The target is tRNA_anti-like, from an unclassified Flavihumibacter, possibly one domain of the full protein.

Target sequence: MAIAIGAGYILYEYRKLPADLTERKADFSMSAKKLAEEFHLNEALAEQNYTGKILEVSGPVKEINSEEYLMILGDSSYPVMISCALKPGGEKLILNEGTKANVVIRGVCTGYLLDVQLNNGVIINKN

Starting nanobody, numbered sequentially: QVQLVESGGGLVQPGRSLRLSCAASGYTLRYAPVAWYRQAPGKQRELVASINFSGITKYADSVKGRFTISRDNGKNTVYLQMNSLKPEDTAVYYCNVAIHDYWGQGTQVTVSS

Predicted complex (target, then binder):
Amino acid sequence: MAIAIGAGYILYEYRKLPADLTERKADFSMSAKKLAEEFHLNEALAEQNYTGKILEVSGPVKEINSEEYLMILGDSSYPVMISCALKPGGEKLILNEGTKANVVIRGVCTGYLLDVQLNNGVIINKN
Amino acid sequence: QVQLVESGGGLVQPGRSLRLSCAASGYTLRYAPVAWYRQAPGKQRELVASINFSGITKYADSVKGRFTISRDNGKNTVYLQMNSLKPEDTAVYYCNVAIHDYWGQGTQVTVSS
């Protein structure tokens, strides 16, 4: 992959990760709300279906903490939220753009503790 | 560098109270689920209490009504208020940020006559 010049090179450094889900095919694609509702309604079935799987989920951003590489998806209509641990790098560029709109996150579902947990997340489409 | 430091443990008589603190540095606790676990000698580590971003809480059945988890975002600290302590609450108590698997070193609570 070609390295971008100047500011892009600095952002490339932050985005250089051991595993890059940007190029991986998701096992499931759904709205973040549907995912949250499935875990809320039947946690055991949802864990059986999704734990260890690569999920591509879309939904509104509730909160972002770029220093901790954490993004919360959801709004007041969600029964539970989705906590996304992001891979370092790309999220800083998106956060600097100041958008609070919907995002698409691809990540590995690692479980549920009051919130659905995604790890190794990458932002696919910010709009 | 992330550090979680538990404090507030000690030796107390049954029926008394303790307040545990988990202070974080290098990480902002406000945004992630935080849990208290405990481990008695020879036992598996068990979940005691947790609190999420929205302030929703969950407790083990053995501590419901006696323990309260809370968060002070201004101090970047999570607390476990432990009332009506019993000998079976004797354990090392650990603070955990689940999504990143961060753990503190633990604080000993001993409830004995």
């Amino acid at each position: 992959m070609a390295i971008a010049i100047g500011a892009g090179y600095i952002l490339y450094e932050y985005r250089k990760l051991p595993a890059d889900l940007t190029e991986r095919k998701a096992d499931f694609s759904m709205s973040a709300k549907k995912l949250a509702e499935e875990f809320h309604l039947n946690e055991a079935l949802a864990e059986q279906n999704y734990t260890g799987k690569i999920l591509e989920v879309s939904g509104p951003v509730k909160e972002i903490n770029s220093e901790e590489y954490l993004m919360i998806l959801g709004d007041s209509s969600y029964p539970v939220m989705i906590s996304c641990a992001l891979k370092p790098g790309g999220e800083k560029l998106i956060l600097n753009e100041g958008t609070k709109a919907n995002v698409v996150i691809r990540g590995v579902c690692t479980g549920y503790l009051l919130d659905v947990q995604l790890n190794n997340g990458v932002i696919i489409n910010k709009n | 560098q992330v550090q979680l430091v538990e404090s507030g443990g000690g030796l107390v008589q049954p029926g008394r109270s303790l307040r545990l603190s988990c202070a974080a540095s290098g990480y902002t606790l406000r945004y992630a689920p935080v849990a208290w676990y405990r481990q008695a000698p020879g036992k598996q580590r068990e979940l005691v209490a947790s609190i999420n971003f929205s302030g929703i809480t969950k407790y083990a059945d053995s501590v419901k009504g006696r323990f309260t988890i809370s968060r002070d975002n201004g101090k970047n600290t999570v607390y476990l208020q432990m009332n009506s302590l019993k000998p079976e609450d004797t354990a090392v108590y650990y603070c955990n940020v689940a999504i990143h698997d961060y753990w503190g070193q633990g604080t000993q609570v001993t409830v004995s006559s």

All structures and binding changes here are computed predictions, not measurements.

## Mutant 1

Q: The nanobody's Thr28, in CDR1, packs against and hydrogen-bonds to target Glu68. Does Thr28→Val enhance predicted affinity over the starting design?

A: Yes, and it becomes the baseline. Valine keeps the packing without the hydrogen bond, while the nanobody's Tyr31 gains hydrogen bonds to target Glu63 and Ser83. Shape may matter more than polarity at position 28.

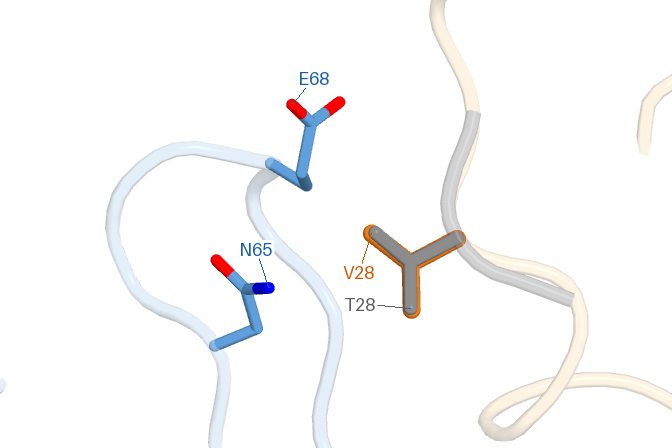
Thr28→Val near target Asn65 and Glu68, with the old binder overlaid on the new pose (old side chain gray, new orange, target blue). Each close-up shows one of several predicted models, with close polar atoms joined by dashes; the description keeps to bonds found in a majority of the models.

## Mutant 2

Q: Ile51, in CDR2, only grazes target Leu114. Is Ile51→Leu predicted to strengthen or weaken binding?

A: Weaken it, so the baseline stays. No reliable pose emerges, and so slight a contact does not explain the loss.

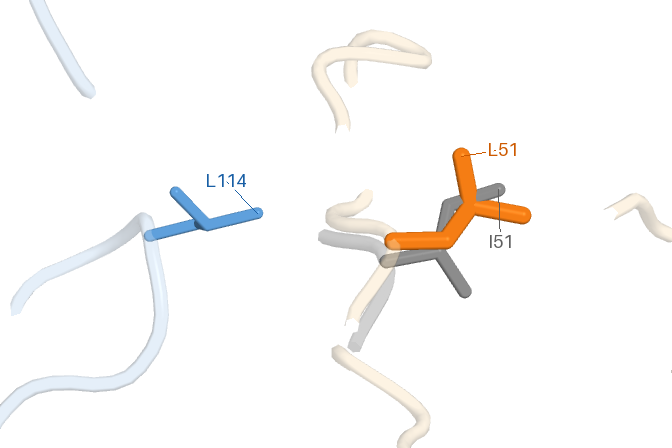
Ile51→Leu beside target Leu114.

## Mutant 3

Q: Phe53, in CDR2, packs against target Lys62, Glu63 and Ile72, and its backbone hydrogen-bonds to Asp115. Does Phe53→Asn make a better predicted binder?

A: No, a far worse one, with an uncertain pose. A small polar amide probably cannot replace the ring's broad nonpolar surface.

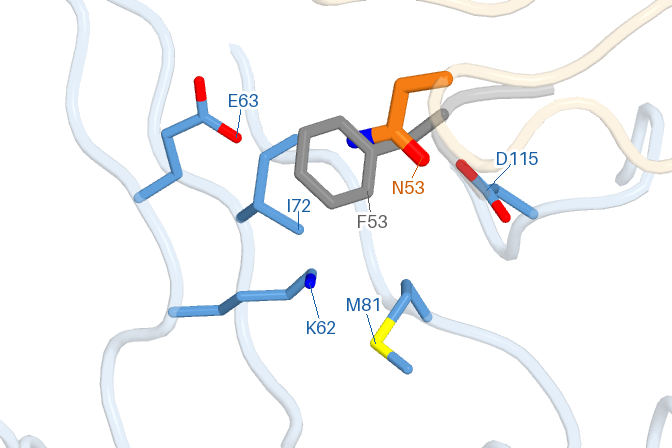
Phe53→Asn with target Lys62, Glu63, Ile72 and Asp115.

## Mutant 4

Q: Ala98, in CDR3, lightly touches target Leu113 and Gln117. What is the predicted binding verdict on Ala98→Pro?

A: Very unfavorable, with no dependable pose. Proline restricts the backbone and removes its amide hydrogen, which may distort the loop.

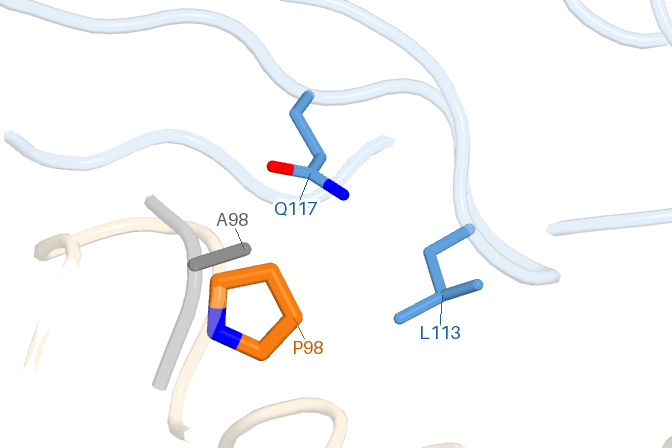
Ala98→Pro near target Leu113 and Gln117.

## Mutant 5

Q: Arg30, in CDR1, forms a salt bridge with target Glu63. Ile99, in CDR3, packs against target Ala85, Gln117 and Asn119. Does Arg30→Ser/Ile99→Thr enhance predicted affinity?

A: No, it diminishes it. Ser30 makes no lasting contact, while Thr99 hydrogen-bonds to target Ser83 and Gln117. The new bonds may not repay the lost charge pair and nonpolar bulk, though neither change is tested alone.

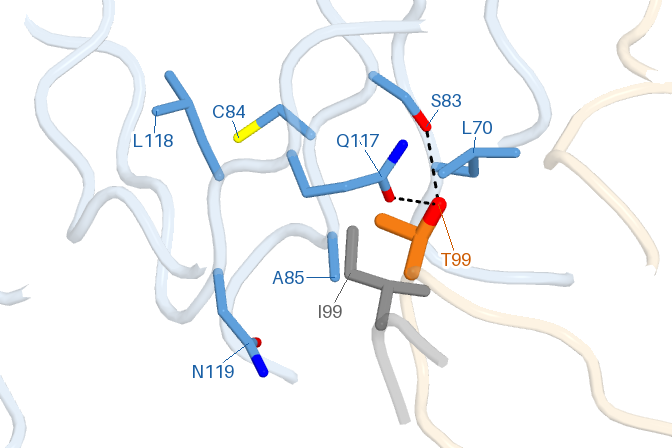
Ile99→Thr with target Ser83, Ala85, Gln117 and Asn119.

## Mutant 6

Q: His100, in CDR3, brushes target Arg15 and Ala85. Is His100→Tyr predicted to strengthen or weaken binding?

A: Strengthen it, giving a new baseline. Tyr100 packs against target Ala85 and hydrogen-bonds to the Glu68 backbone. The longer aromatic side chain likely reaches surface that histidine hardly uses.

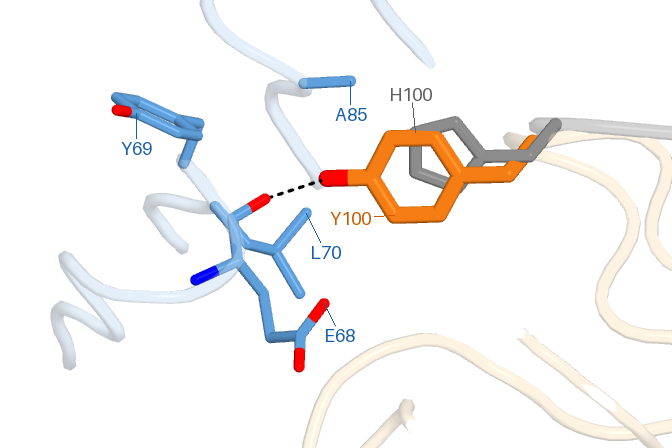
His100→Tyr with target Glu68 and Ala85.

## Mutant 7

Q: In CDR1, Gly26 skims target Glu68 and Tyr27 packs against it. Does Gly26→Trp/Tyr27→Phe make a better predicted binder?

A: No, a much worse one. Trp26 finds no stable partner, Phe27 still meets target Glu68, and the nanobody's Arg30 loses its salt bridge. Losing either glycine's flexibility or tyrosine's hydroxyl could be responsible.

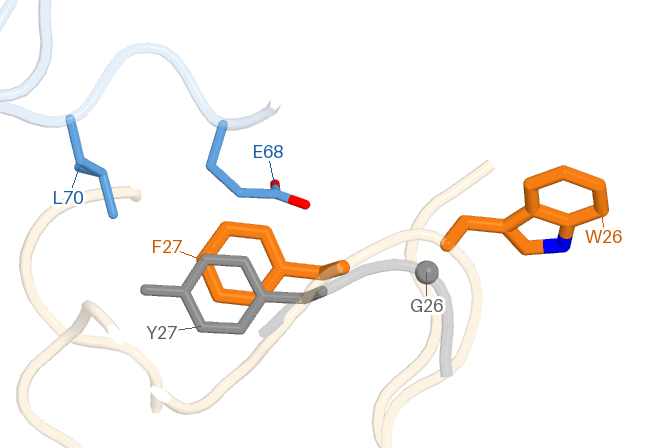
Gly26→Trp/Tyr27→Phe near target Glu68 and Leu70.

## Mutant 8

Q: Ala98 still makes only glancing contact with target Leu113 and Gln117. What is the predicted verdict on Ala98→Val?

A: Much weaker binding, and the pose is unresolved. Together with the proline result, this suggests that position 98 has little spare room in this arrangement.

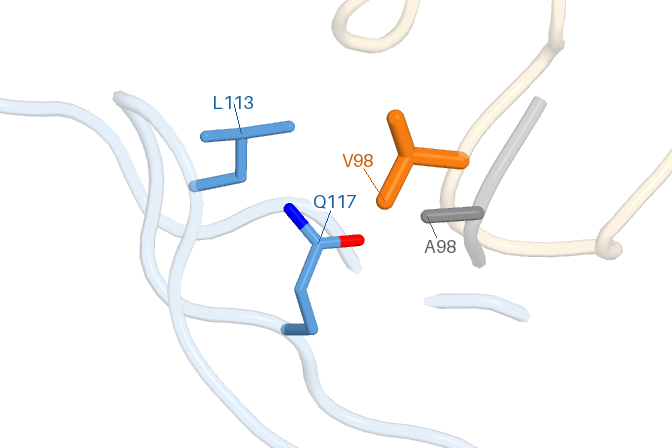
Ala98→Val near target Leu113 and Gln117.

## Mutant 9

Q: With Tyr100 in place, Phe53 still rests on target Lys62, Glu63 and Ile72. Does Phe53→Asn enhance predicted affinity over this baseline?

A: No, it falls sharply, again without a trustworthy pose. The gain in CDR3 apparently does not make the CDR2 ring dispensable.

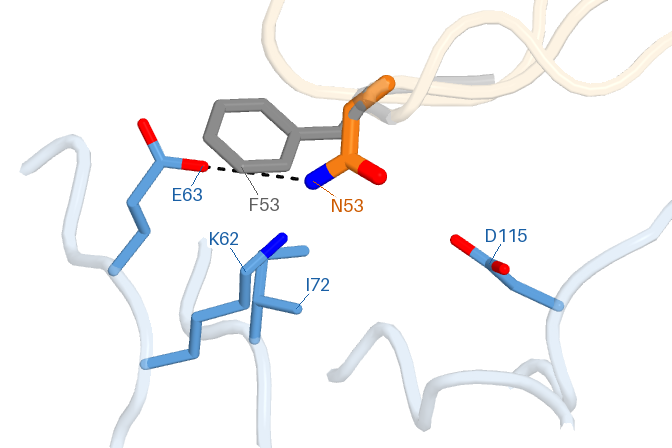
Phe53→Asn with target Lys62, Glu63 and Ile72.

## Mutant 10

Q: Pro33, in CDR1, packs against target Leu113 and Asp115. Tyr100 contacts target Ala85 and the Glu68 backbone. Is Pro33→Ser/Tyr100→Phe predicted to strengthen or weaken binding?

A: Weaken it. Ser33 hydrogen-bonds to target Asp115 and the Leu113 backbone. Phe100 keeps its packing but has no hydroxyl to offer target Glu68. That lost bond is a plausible cost, although serine may contribute too.

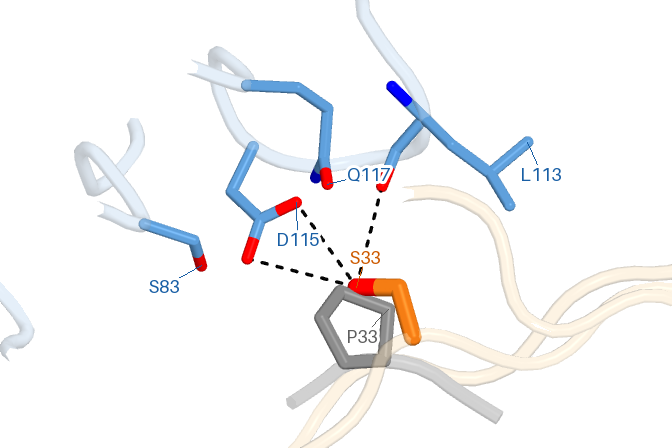
Pro33→Ser with target Leu113 and Asp115.

## Mutant 11

Q: In CDR2, Asn52 packs against target Leu114 and hydrogen-bonds to Asp115, while Phe53 covers target Lys62, Glu63 and Ile72. Does Asn52→Gln/Phe53→Met make a better predicted binder?

A: No, a far worse one, with no convincing pose. Glutamine may overshoot the hydrogen bond, and flexible methionine may substitute poorly for a flat ring. Their effects cannot be separated.

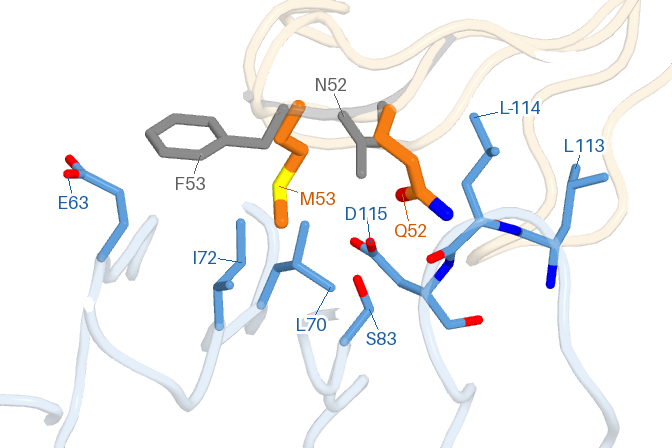
Asn52→Gln/Phe53→Met overlaid on the earlier pose, near target Glu63, Ile72, Leu114 and Asp115.

## Mutant 12

Q: Pro33 lies against target Leu113 and Asp115. What is the predicted verdict on Pro33→Thr?

A: No real change, so proline stays. Thr33 packs against target Leu113 and Leu114 and hydrogen-bonds to Asp115, but the nanobody's Arg30 loses its salt bridge. Gains and losses may cancel.

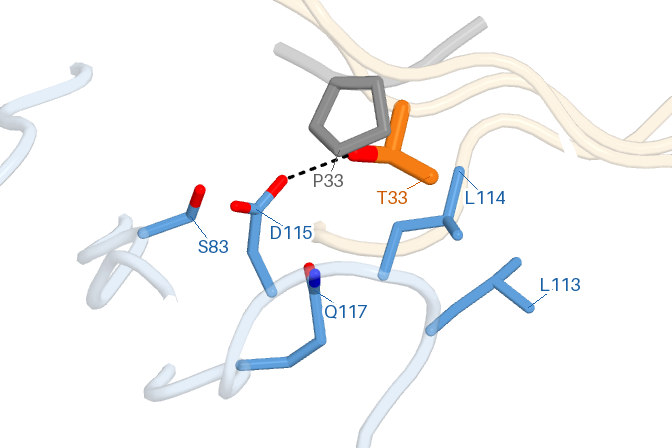
Pro33→Thr with target Leu113, Leu114 and Asp115.

## Mutant 13

Q: Gly55, in CDR2, has no consistent target contact, and Asp101, in CDR3, grazes target Leu11. Does Gly55→Leu/Asp101→Asn enhance predicted affinity?

A: Yes, and both changes join the baseline. Asn101 packs against target Tyr9, while Leu55 makes no regular contact. Removing a charge beside the target's largely nonpolar N-terminal helix may help, but an indirect effect of leucine is also possible.

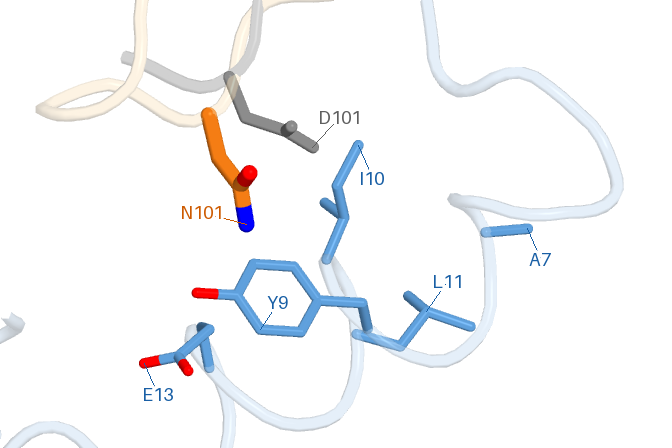
Asp101→Asn near target Tyr9, Ile10 and Leu11.

## Mutant 14

Q: Tyr27 packs against target Glu68, and Asn52 engages target Leu114 and Asp115. Is Tyr27→Phe/Asn52→Ser predicted to strengthen or weaken binding?

A: Weaken it greatly, leaving the pose uncertain. Serine may be too short to do asparagine's job. However, Phe27 also appears in an earlier large loss, so either change could be the cause.

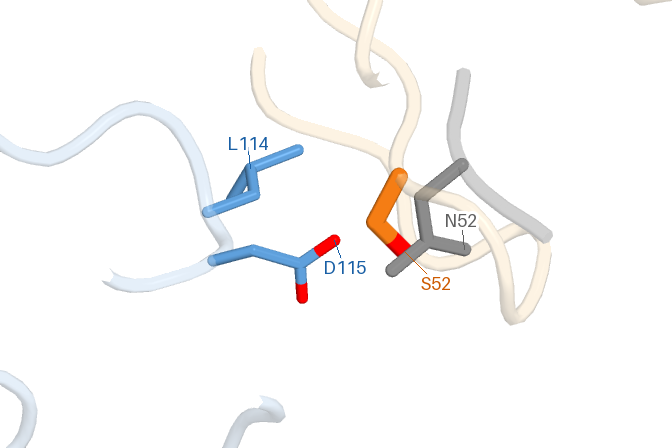
Asn52→Ser beside target Leu114 and Asp115.

## Mutant 15

Q: Tyr31, in CDR1, packs against target Asn65 and Leu70, and Asn101 against target Tyr9. Does Tyr31→Leu/Asn101→Ile make a better predicted binder?

A: Yes, and it becomes the baseline. The pose shifts. Leu31 packs against target Glu63, Leu70 and Ile72, and its backbone hydrogen-bonds to Ser83. Ile101 meets target Tyr14, Thr110 and Asn119, while the nanobody's Tyr27 and Val28 gain contact with target Leu70. Branched nonpolar side chains seem to suit both patches, though the credit cannot be divided.

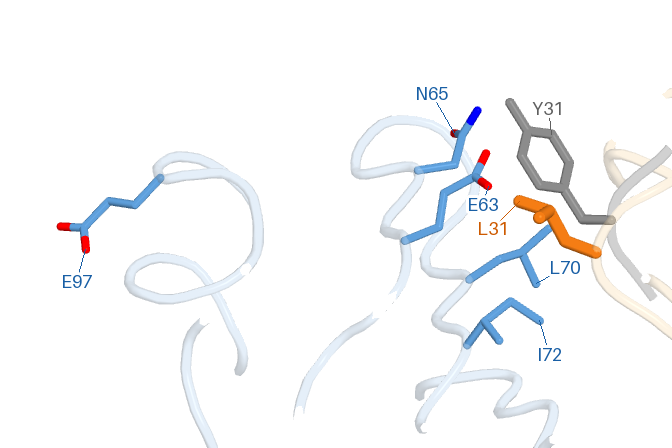
Tyr31→Leu with target Glu63, Asn65, Leu70 and Ile72.

## Mutant 16

Q: Ser54, in CDR2, has no persistent target contact. Ala98 now packs against target Gln117, and its backbone hydrogen-bonds to Asn119. What is the predicted verdict on Ser54→Arg/Ala98→Val?

A: Unfavorable: weaker binding. Arg54 packs against target Met81 and forms a salt bridge with Asp115. The pose shifts, Val98 moves to target Leu70, and the nanobody's Tyr27 leaves target Leu70 and Ala85. The displaced contacts may be worth more than the new ones.

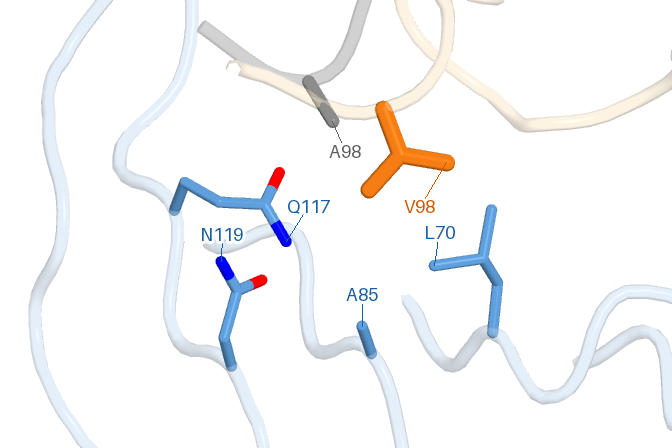
Ala98→Val with target Leu70, Ala85, Gln117 and Asn119.

## Mutant 17

Q: The baseline's Ser54 still has no steady partner on the target. Does Ser54→Arg alone enhance predicted affinity?

A: No, it diminishes it greatly. Arg54 again reaches target Met81 and Asp115, but the nanobody's Tyr27 and Val28 both lose target Leu70. Accommodating arginine may pull CDR1 off its nonpolar patch. The preceding pair loses less, so Val98 seems to soften the damage in that setting.

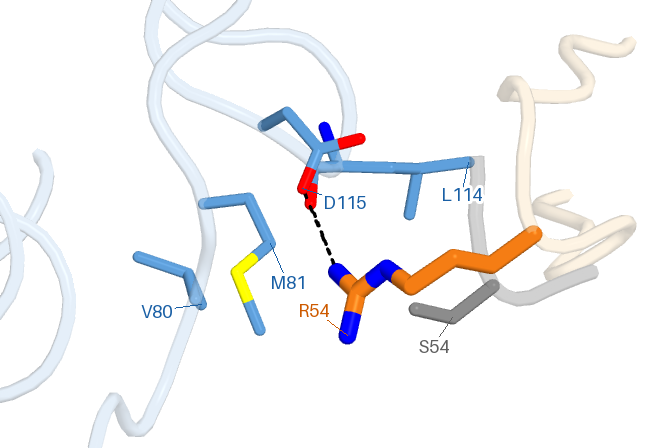
Ser54→Arg with target Met81 and Asp115.

## What this target wants

The best design is mutant 15, predicted to bind far better than the start, with a confidently modelled interface. It carries Thr28→Val/Tyr31→Leu/Gly55→Leu/His100→Tyr/Asp101→Ile.

Final sequence: QVQLVESGGGLVQPGRSLRLSCAASGYVLRLAPVAWYRQAPGKQRELVASINFSLITKYADSVKGRFTISRDNGKNTVYLQMNSLKPEDTAVYYCNVAIYIYWGQGTQVTVSS

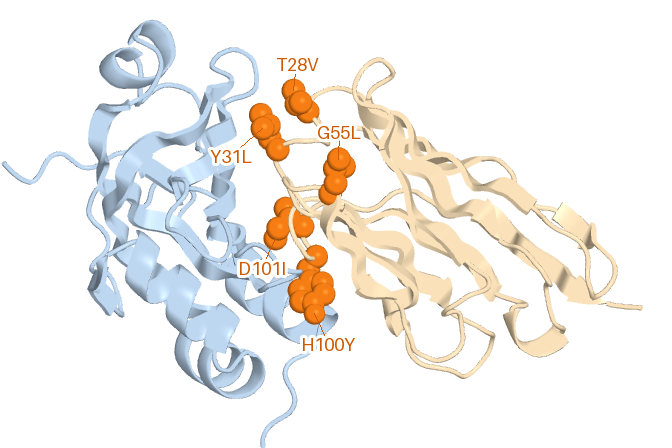
The final complex, with the target pale blue, the binder pale orange and the changed side chains as orange spheres.

The predictions favor nonpolar packing supported by a few well-placed hydrogen bonds. In CDR1, they favor Tyr27 with branched residues at 28 and 31, all gathered around target Leu70. Position 33 accepts proline or threonine against target Leu113. In CDR2, they favor keeping Asn52 at target Leu114 and Asp115, and the Phe53 ring on target Lys62 and Ile72.

In CDR3, they favor a small Ala98, whose backbone bonds to target Asn119, followed by large hydrophobic residues. Ile99 lies along target residues 110 to 113. Tyr100 ends up against the target helix at Ala7, Ile10 and Leu11, and Ile101 reaches target Tyr14. The nanobody's Arg30 and Lys58 form salt bridges with target Glu63 and Glu43, though neither is tested alone.

The predictions disfavor leucine at 51, asparagine at 53, arginine at 54, and proline or valine at 98. Paired changes also suggest caution with Gly26, Tyr27 and Asn52. A new salt bridge or hydrogen bond is not enough if established packing is lost along the way.